Side-chain swaps in a minibinder against a Terrisporobacter DUF4304 protein

The site on this DUF4304 domain-containing protein from Terrisporobacter poses a problem of mixed chemistry. Its strands display hydrophobic side chains among polar and charged ones, so a binder has to cover the first kind without depriving the rest of water or hydrogen-bond partners.

Target sequence: MKIIDTYSTKGDSIEILLRQIGATKITRVRGYLYFIKFKIDDLDITYTYNINHKNQYFLQRIEPYPLGKGIFDKEIEIVSFIQKDLSKFKKAKKLDNFNNFLNLNNAITSLTTDVENLFLNYDISDVNISQLEETLNAFSDKIEECKKNINNIE

Starting binder sequence: NLPLGPNLDEEEIDRTIQILLDELDSLQDQYVAAIEAGDTERANIADRKIVEVLVIFHKHMEENQ

This is the structural model for those sequences.
């Protein structure tokens, strides 16, 4: 079956703007949820946005790794944000370690599932939970240490 | 013999979409409520769940294209 509504144009000004900044595929689901795909060489970047009943625009990036981007009041703000986000990926993709960066972020995303599985399917102790928290804190400290010693690529 | 009714594959897909859209709507209400209350922790939880639902949604759509 198809939930896919590959709509072919018309008239929605945000769709025109998204195509102008390089969207290669725009899929509309039931008229209020959109999936927008961009491609930078071999990298697929996919956003989704929708409008809730309070006329607030929700924006998320779901590829190459998932991250929420918050609420916006206007369509042009979504286009602006996506354009800036794409620019950051274009610059980052030129770095030698870009694939390692993607692998790290996808691994972090998977950890939530691993922690849930551990908690829901095993009799984990408070000591084990504390040890995991210490490891996460050390990871966070390492990130801050890296920021101190490395140049911003923007 | 009564012909089989609607296409069950399409009905199951449509039901799956509706479940995901209903979950999305509920989570977005939770996110807005948390933001209005200044509850950053609850907002972050709702935000992650919204993204998770949309990842599942996108994967489901790609499998059915």
């Amino acid at each position: 079956m198809k939930i896919i509504d590959t709509y072919s144009t018309k008239g929605d000004s945000i769709e025109i703007l998204l195509r102008q900044i390089g969207a290669t595929k725009i899929t509309r689901v039931r008229g209020y949820l959109y999936f927008i795909k961009f491609k930078i060489d071999d990298l697929d970047i996919t956003y989704t946005y929708n409008i809730n009943h309070k006329n607030q625009y929700f924006l998320q990036r779901i590829e190459p790794y998932p991250l929420g981007k918050g609420i916006f009041d206007k369509e042009i703000e979504i286009v602006s944000f996506i354009q800036k986000d794409l620019s950051k990926f274009k610059k980052a993709k030129k770095l030698d370690n870009f694939n390692n960066f993607l692998n790290l972020n996808n691994a972090i995303t998977s950890l939530t599932t691993d922690v849930e599985n551990l908690f829901l399917n095993y009799d984990i102790s408070d000591v084990n939970i504390s040890q995991l928290e210490e490891t996460l804190n050390a990871f966070s400290d390492k990130i801050e240490e890296c920021k101190k010693n490395i140049n911003n690529i923007e | 013999n009564l012909p089989l009714g609607p296409n069950l594959d399409e009905e199951e897909i449509d039901r799956t979409i509706q479940i995901l859209l209903d979950e999305l709507d509920s989570l977005q209400d939770q996110y807005v409520a948390a933001i209005e209350a200044g509850d950053t922790e609850r907002a972050n939880i709702a935000d992650r769940k919204i993204v998770e639902v949309l990842v599942i949604f996108h994967k489901h759509m790609e499998e059915n294209q």

The 65-residue binder laid two helices across these strands, and each trial made one or two swaps in the best design so far. All structures and binding changes here were predicted by a computational model, not measured.

1. Swapping binder Asp14 to Glu and Phe57 to Ile was predicted to be neutral. On the first helix, position 14 traded a salt bridge with target Arg30 for a backbone hydrogen bond. On the second, Ile57 kept target Leu33 and Phe35 but no longer reached Val29. Neither swap was kept.

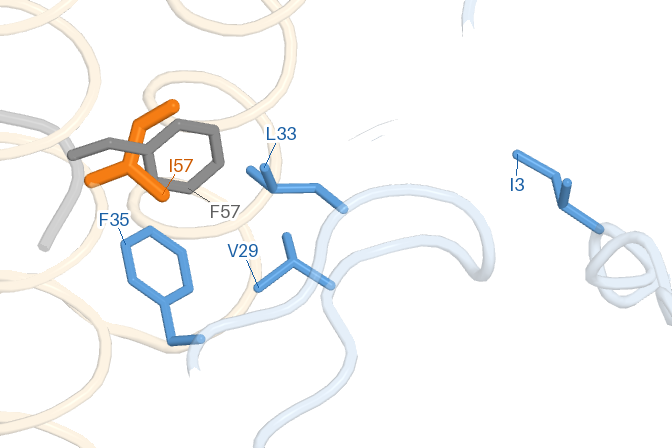
Binder Phe57 (gray) to Ile (orange), with target Val29, Leu33 and Phe35 in blue. These views use one predicted model apiece and draw its polar contacts as dashes; the text goes by what most predictions agree on, which may be fewer bonds.

2. Binder Ile17 to Thr with Val51 to Leu left predicted binding about the same. Thr17 gave up the packing against target Arg30, while Leu51, on the second helix, added target Leu67 and Gly68 to valine's Gln60 and Pro66. A loss and a gain may have cancelled, and the starting design stayed.

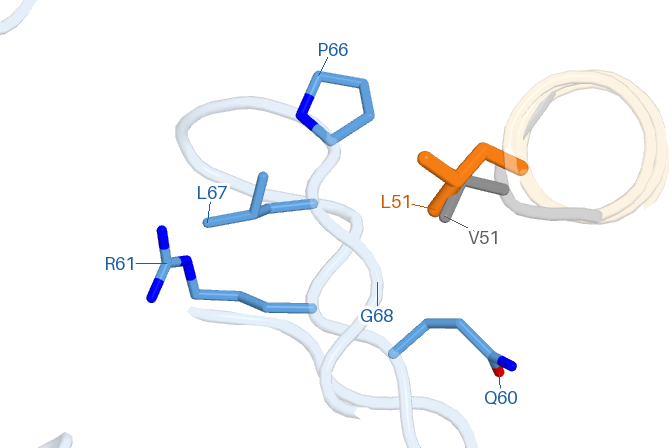
Binder Val51 to Leu, beside target Gln60, Pro66, Leu67 and Gly68.

3. Binder Val51 to Ala and Leu54 to Pro brought a large predicted loss. Both original residues had touched target Gln60, with Val51 also meeting Pro66 and Leu54 meeting Leu33. The variant could not be placed reliably and was dropped. Proline lacks the backbone hydrogen that a helix uses for bonding, and alanine covers little surface, so either could have contributed.

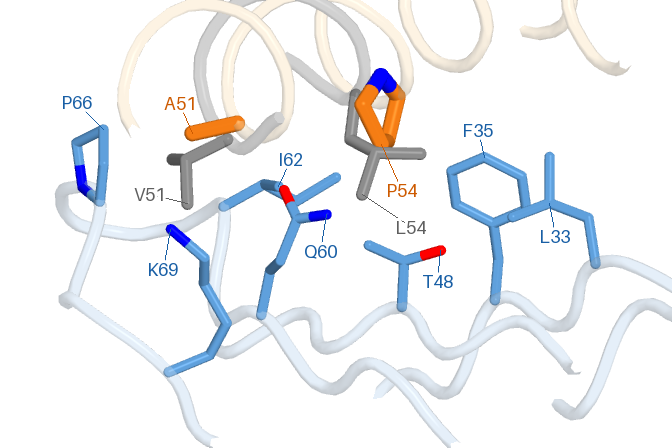
Binder Leu54 to Pro and Val51 to Ala, with target Leu33, Gln60 and Pro66.

4. With Asp25 to Phe and Tyr31 to Gln, both on its first helix, the binder was more likely to bind, by the model. Asp25 had only grazed target His53, whereas Phe25 lay against target Tyr32, plausibly burying aromatic surface. Gln31 retained target Ile71 but lost Phe58. The two effects were not separated, and both swaps were carried forward.

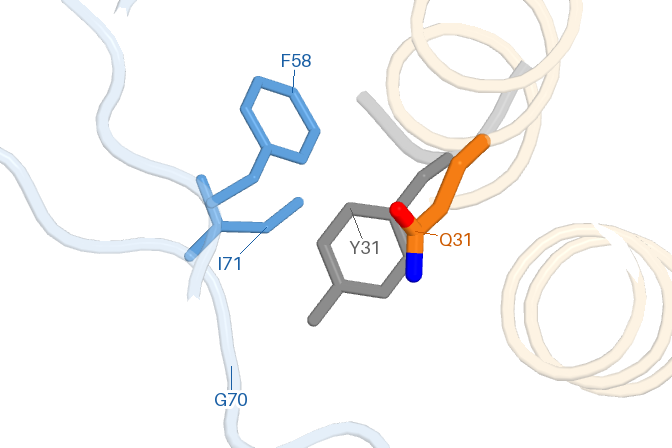
Binder Tyr31 to Gln, near target Phe58 and Ile71.

5. Binder Leu21 to Gln plus Leu54 to Ile was predicted to be deleterious and was discarded. On the first helix, position 21 shifted from target Tyr32 to Arg30, while Ile54 held target Thr48 but lost Gln60. A polar amide may cover a ring less well than leucine, and isoleucine's earlier branch may fit this surface poorly.

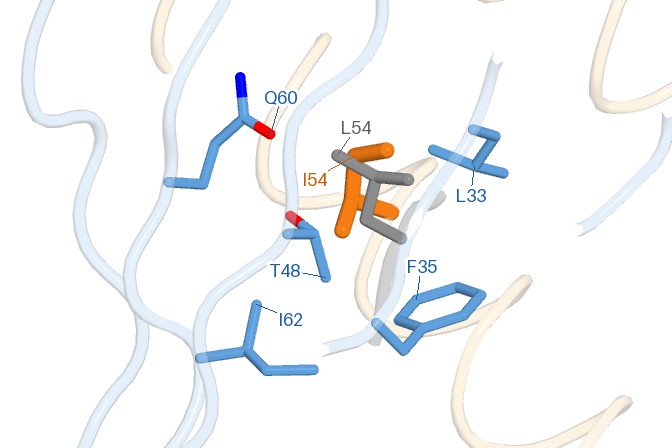
Binder Leu54 to Ile, with target Thr48 and Gln60.

6. A predicted loss followed binder Phe25 to Met and Ile35 to Trp. Met25 still met target Tyr32 and added Asn52, but a flexible chain may be a poor substitute for a ring. Ile35 had brushed target Ile71, and the bulky tryptophan found no lasting partner. The contacts left the cause unclear, and neither swap was retained.

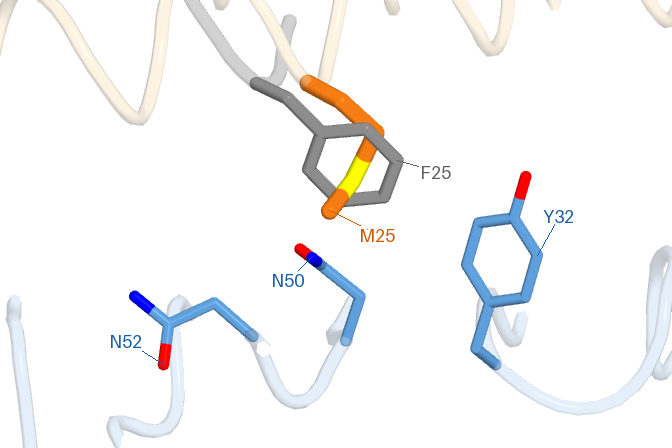
Binder Phe25 to Met, beside target Tyr32 and Asn52.

7. Binder Phe57 to Ile, now alone, was predicted to be neutral. Again the contact with target Val29 disappeared while Leu33 and Phe35 remained, and binder Leu54 picked up target Leu33. A smaller hydrophobic side chain apparently sufficed on this patch, but the best design so far kept Phe57.

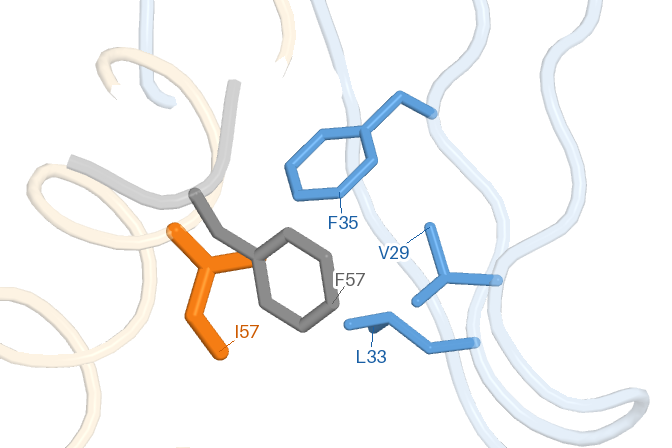
Binder Phe57 to Ile, with target Val29, Leu33 and Phe35.

8. Changing binder Gln28 to His and Leu54 to Thr made binding less likely, by the model. His28, on the first helix, preserved the hydrogen bond to target Asn50 and the contact with Phe58, and added Asn52. Thr54 kept target Thr48 but lost Gln60, as isoleucine had. That shared loss suggested a role for leucine's reach, though neither trial isolated it. Both swaps were set aside.

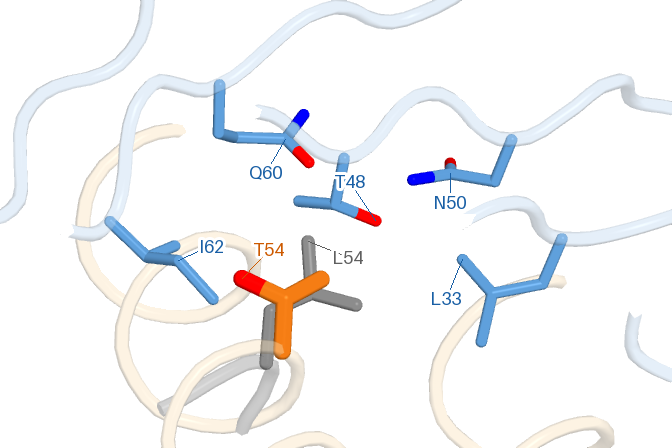
Binder Leu54 to Thr, near target Thr48, Asn50 and Gln60.

9. Binder Phe25 to Tyr with Phe57 to Asp gave a predicted loss and was not kept. Tyr25 left target Tyr32 and only skimmed Arg30 and Asn50. Asp57 retained Phe35 of the target but lost Val29 and Leu33. Placing a carboxylate on a hydrophobic patch probably carried a desolvation cost, though the lost ring contact at position 25 may also have mattered.

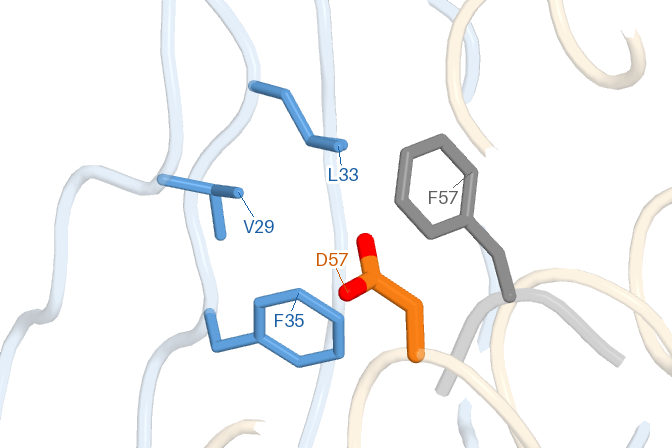
Binder Phe57 to Asp, with target Val29, Leu33 and Phe35.

10. Together, binder Gln18 to Met and Leu21 to Val were predicted to be deleterious. Methionine did not replace glutamine's hydrogen bond to target Arg30, and the shorter valine lost target Tyr32 without finding another steady contact. The first helix thus gave up both polar and hydrophobic support, either of which could explain the result. The best design so far was unchanged.

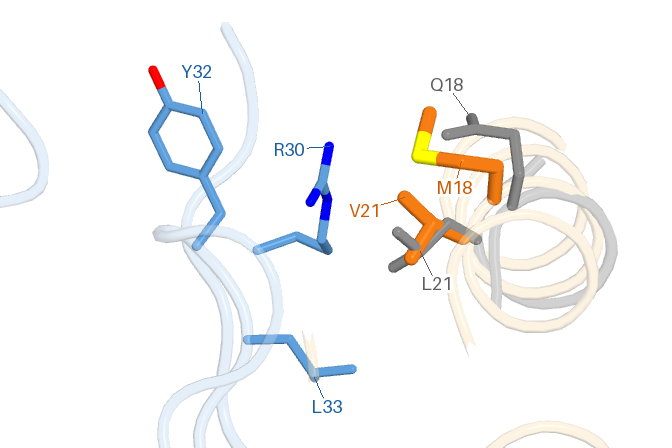
Binder Leu21 to Val and Gln18 to Met, near target Arg30, Tyr32 and Leu33.

11. After Gln28 to Tyr and Val51 to Lys, the binder was far less likely to bind, by the model. Gln28 had hydrogen-bonded to target Asn50, and Val51 had rested against target Gln60 and Pro66. No trustworthy arrangement emerged for the variant, so crowding by tyrosine and burial of lysine's charge were only possibilities. Neither swap went forward.

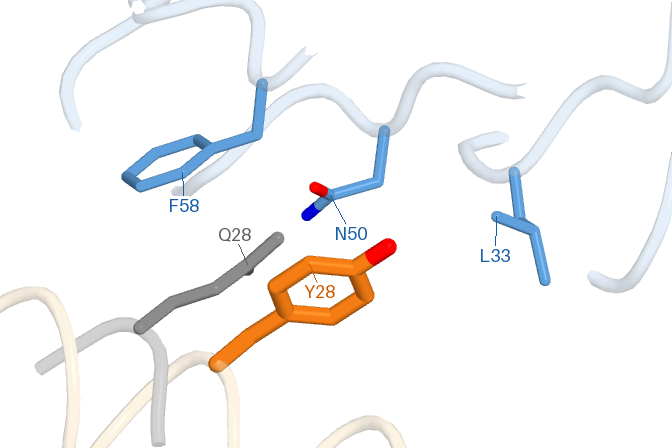
Binder Gln28 to Tyr, with target Leu33, Asn50 and Phe58.

12. Binder Gln31 to Glu made little predicted difference and was not adopted. The similarly shaped glutamate still touched target Ile71, suggesting that this position could tolerate a charge. Far along the chain, binder Gln65 lost its hydrogen bond to target Lys25 without evident cost.

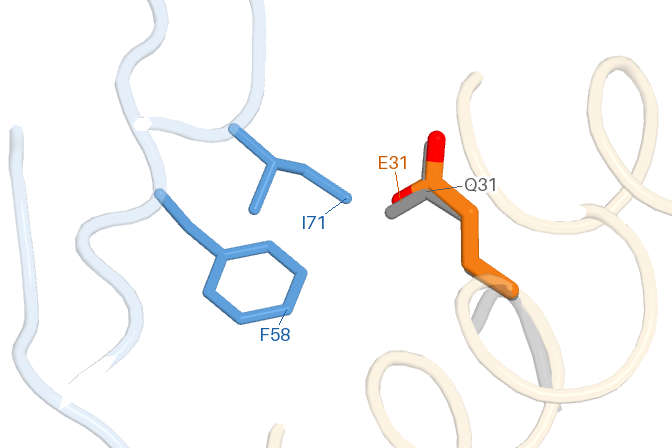
Binder Gln31 to Glu, beside target Phe58 and Ile71.

13. On its own, binder Val51 to Leu was predicted to be beneficial and entered the best design so far. Leucine kept target Gln60 and Pro66 and extended to Leu67, probably burying more hydrophobic surface. In trial 2, the accompanying Thr17 or the different background may have masked this benefit.

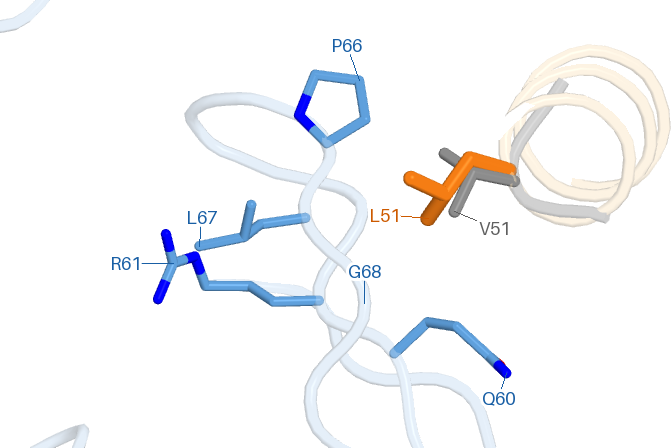
Binder Val51 to Leu, with target Gln60, Pro66 and Leu67.

14. Binder Ile17 to Val and Gln28 to Ala produced a large predicted loss and were rejected. Ile17 had leaned on target Arg30, and Gln28 had engaged target Asn50 and Phe58. The new complex was too uncertain to read. Alanine cannot supply glutamine's side-chain hydrogen bond, a plausible cause, but shortening position 17 could have contributed.

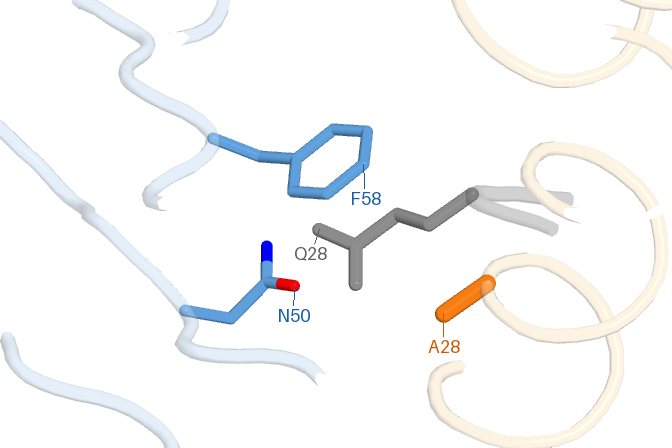
Binder Gln28 to Ala, near target Asn50 and Phe58.

15. Binder Asp14 to Glu and Glu41 to Val yielded a predicted gain, and both were kept. Glu14 maintained the salt bridge to target Arg30 without aspartate's backbone hydrogen bond. Position 41, on the second helix, had no stable target contact before or after. Binder Leu21 regained target Tyr32 while other packing was lost, so the contacts did not clearly explain the gain.

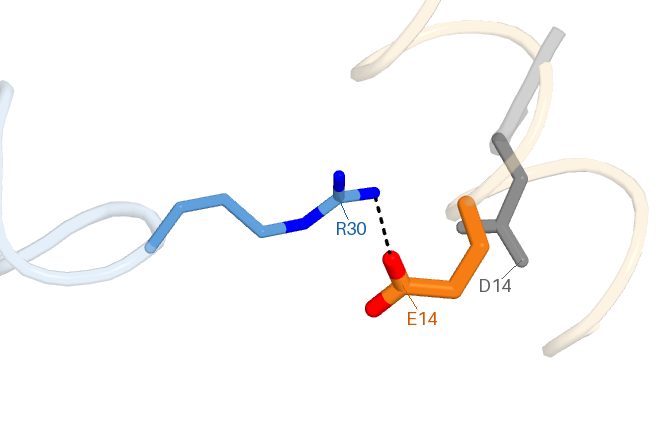
Binder Asp14 to Glu, beside target Arg30.

16. Swapping binder Ile17 to Leu and Val55 to Leu was predicted to be deleterious. Position 17 went from grazing target Val29 and Arg30 to resting on Ile3, while Leu55 kept target Ile62 and Pro66. Binder Leu21, Phe57 and His58 lost target Tyr32, Leu33 and Thr46, respectively, suggesting that the helices had shifted. Neither swap was kept.

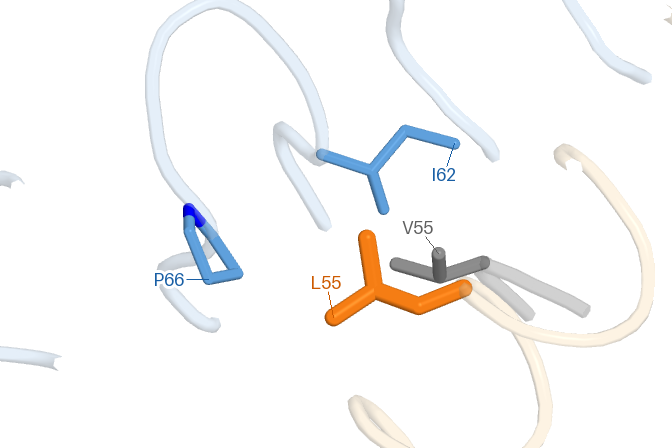
Binder Val55 to Leu, with target Ile62 and Pro66.

The best design overall came from trial 15 and was far more likely to bind than the start, by the model. It carried Asp14 to Glu, Asp25 to Phe, Tyr31 to Gln, Glu41 to Val and Val51 to Leu.

Final binder sequence: NLPLGPNLDEEEIERTIQILLDELFSLQDQQVAAIEAGDTVRANIADRKILEVLVIFHKHMEENQ

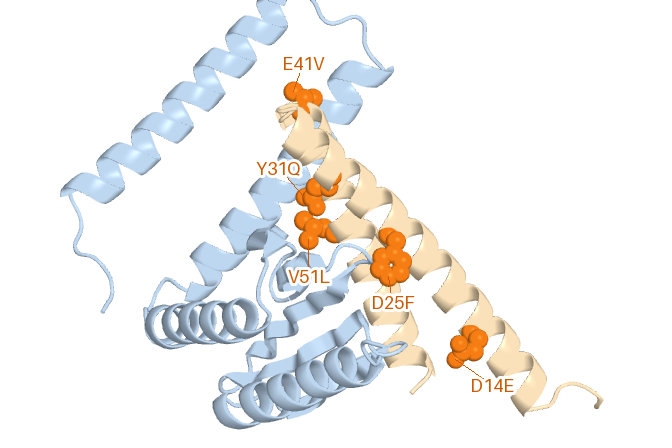
The final complex, with the target pale blue, the binder pale orange and side chains that differ from the start as orange spheres.

For this target, the predictions favored a hydrophobic face with specific polar partners. On the binder's first helix, that meant Leu21 and Phe25 against target Tyr32, Gln28 at target Asn50 and Phe58, and Gln18 plus an acidic residue 14 facing target Arg30. On the second, it meant Leu51 reaching target Pro66 and Leu67, Leu54 spanning target Thr48 and Gln60, and Phe or Ile at 57 over target Leu33 and Phe35. Binder His58 and Met61 also covered target Phe35, and binder Glu62 paired with target Lys37, though these were never varied.

The predictions disfavored variants with proline in the second helix, charge at 51 or 57, shorter or polar replacements for Leu21 and Leu54, or any tested replacement for Gln28. Each of those came with a second swap, so these cautions are inferences about the individual positions.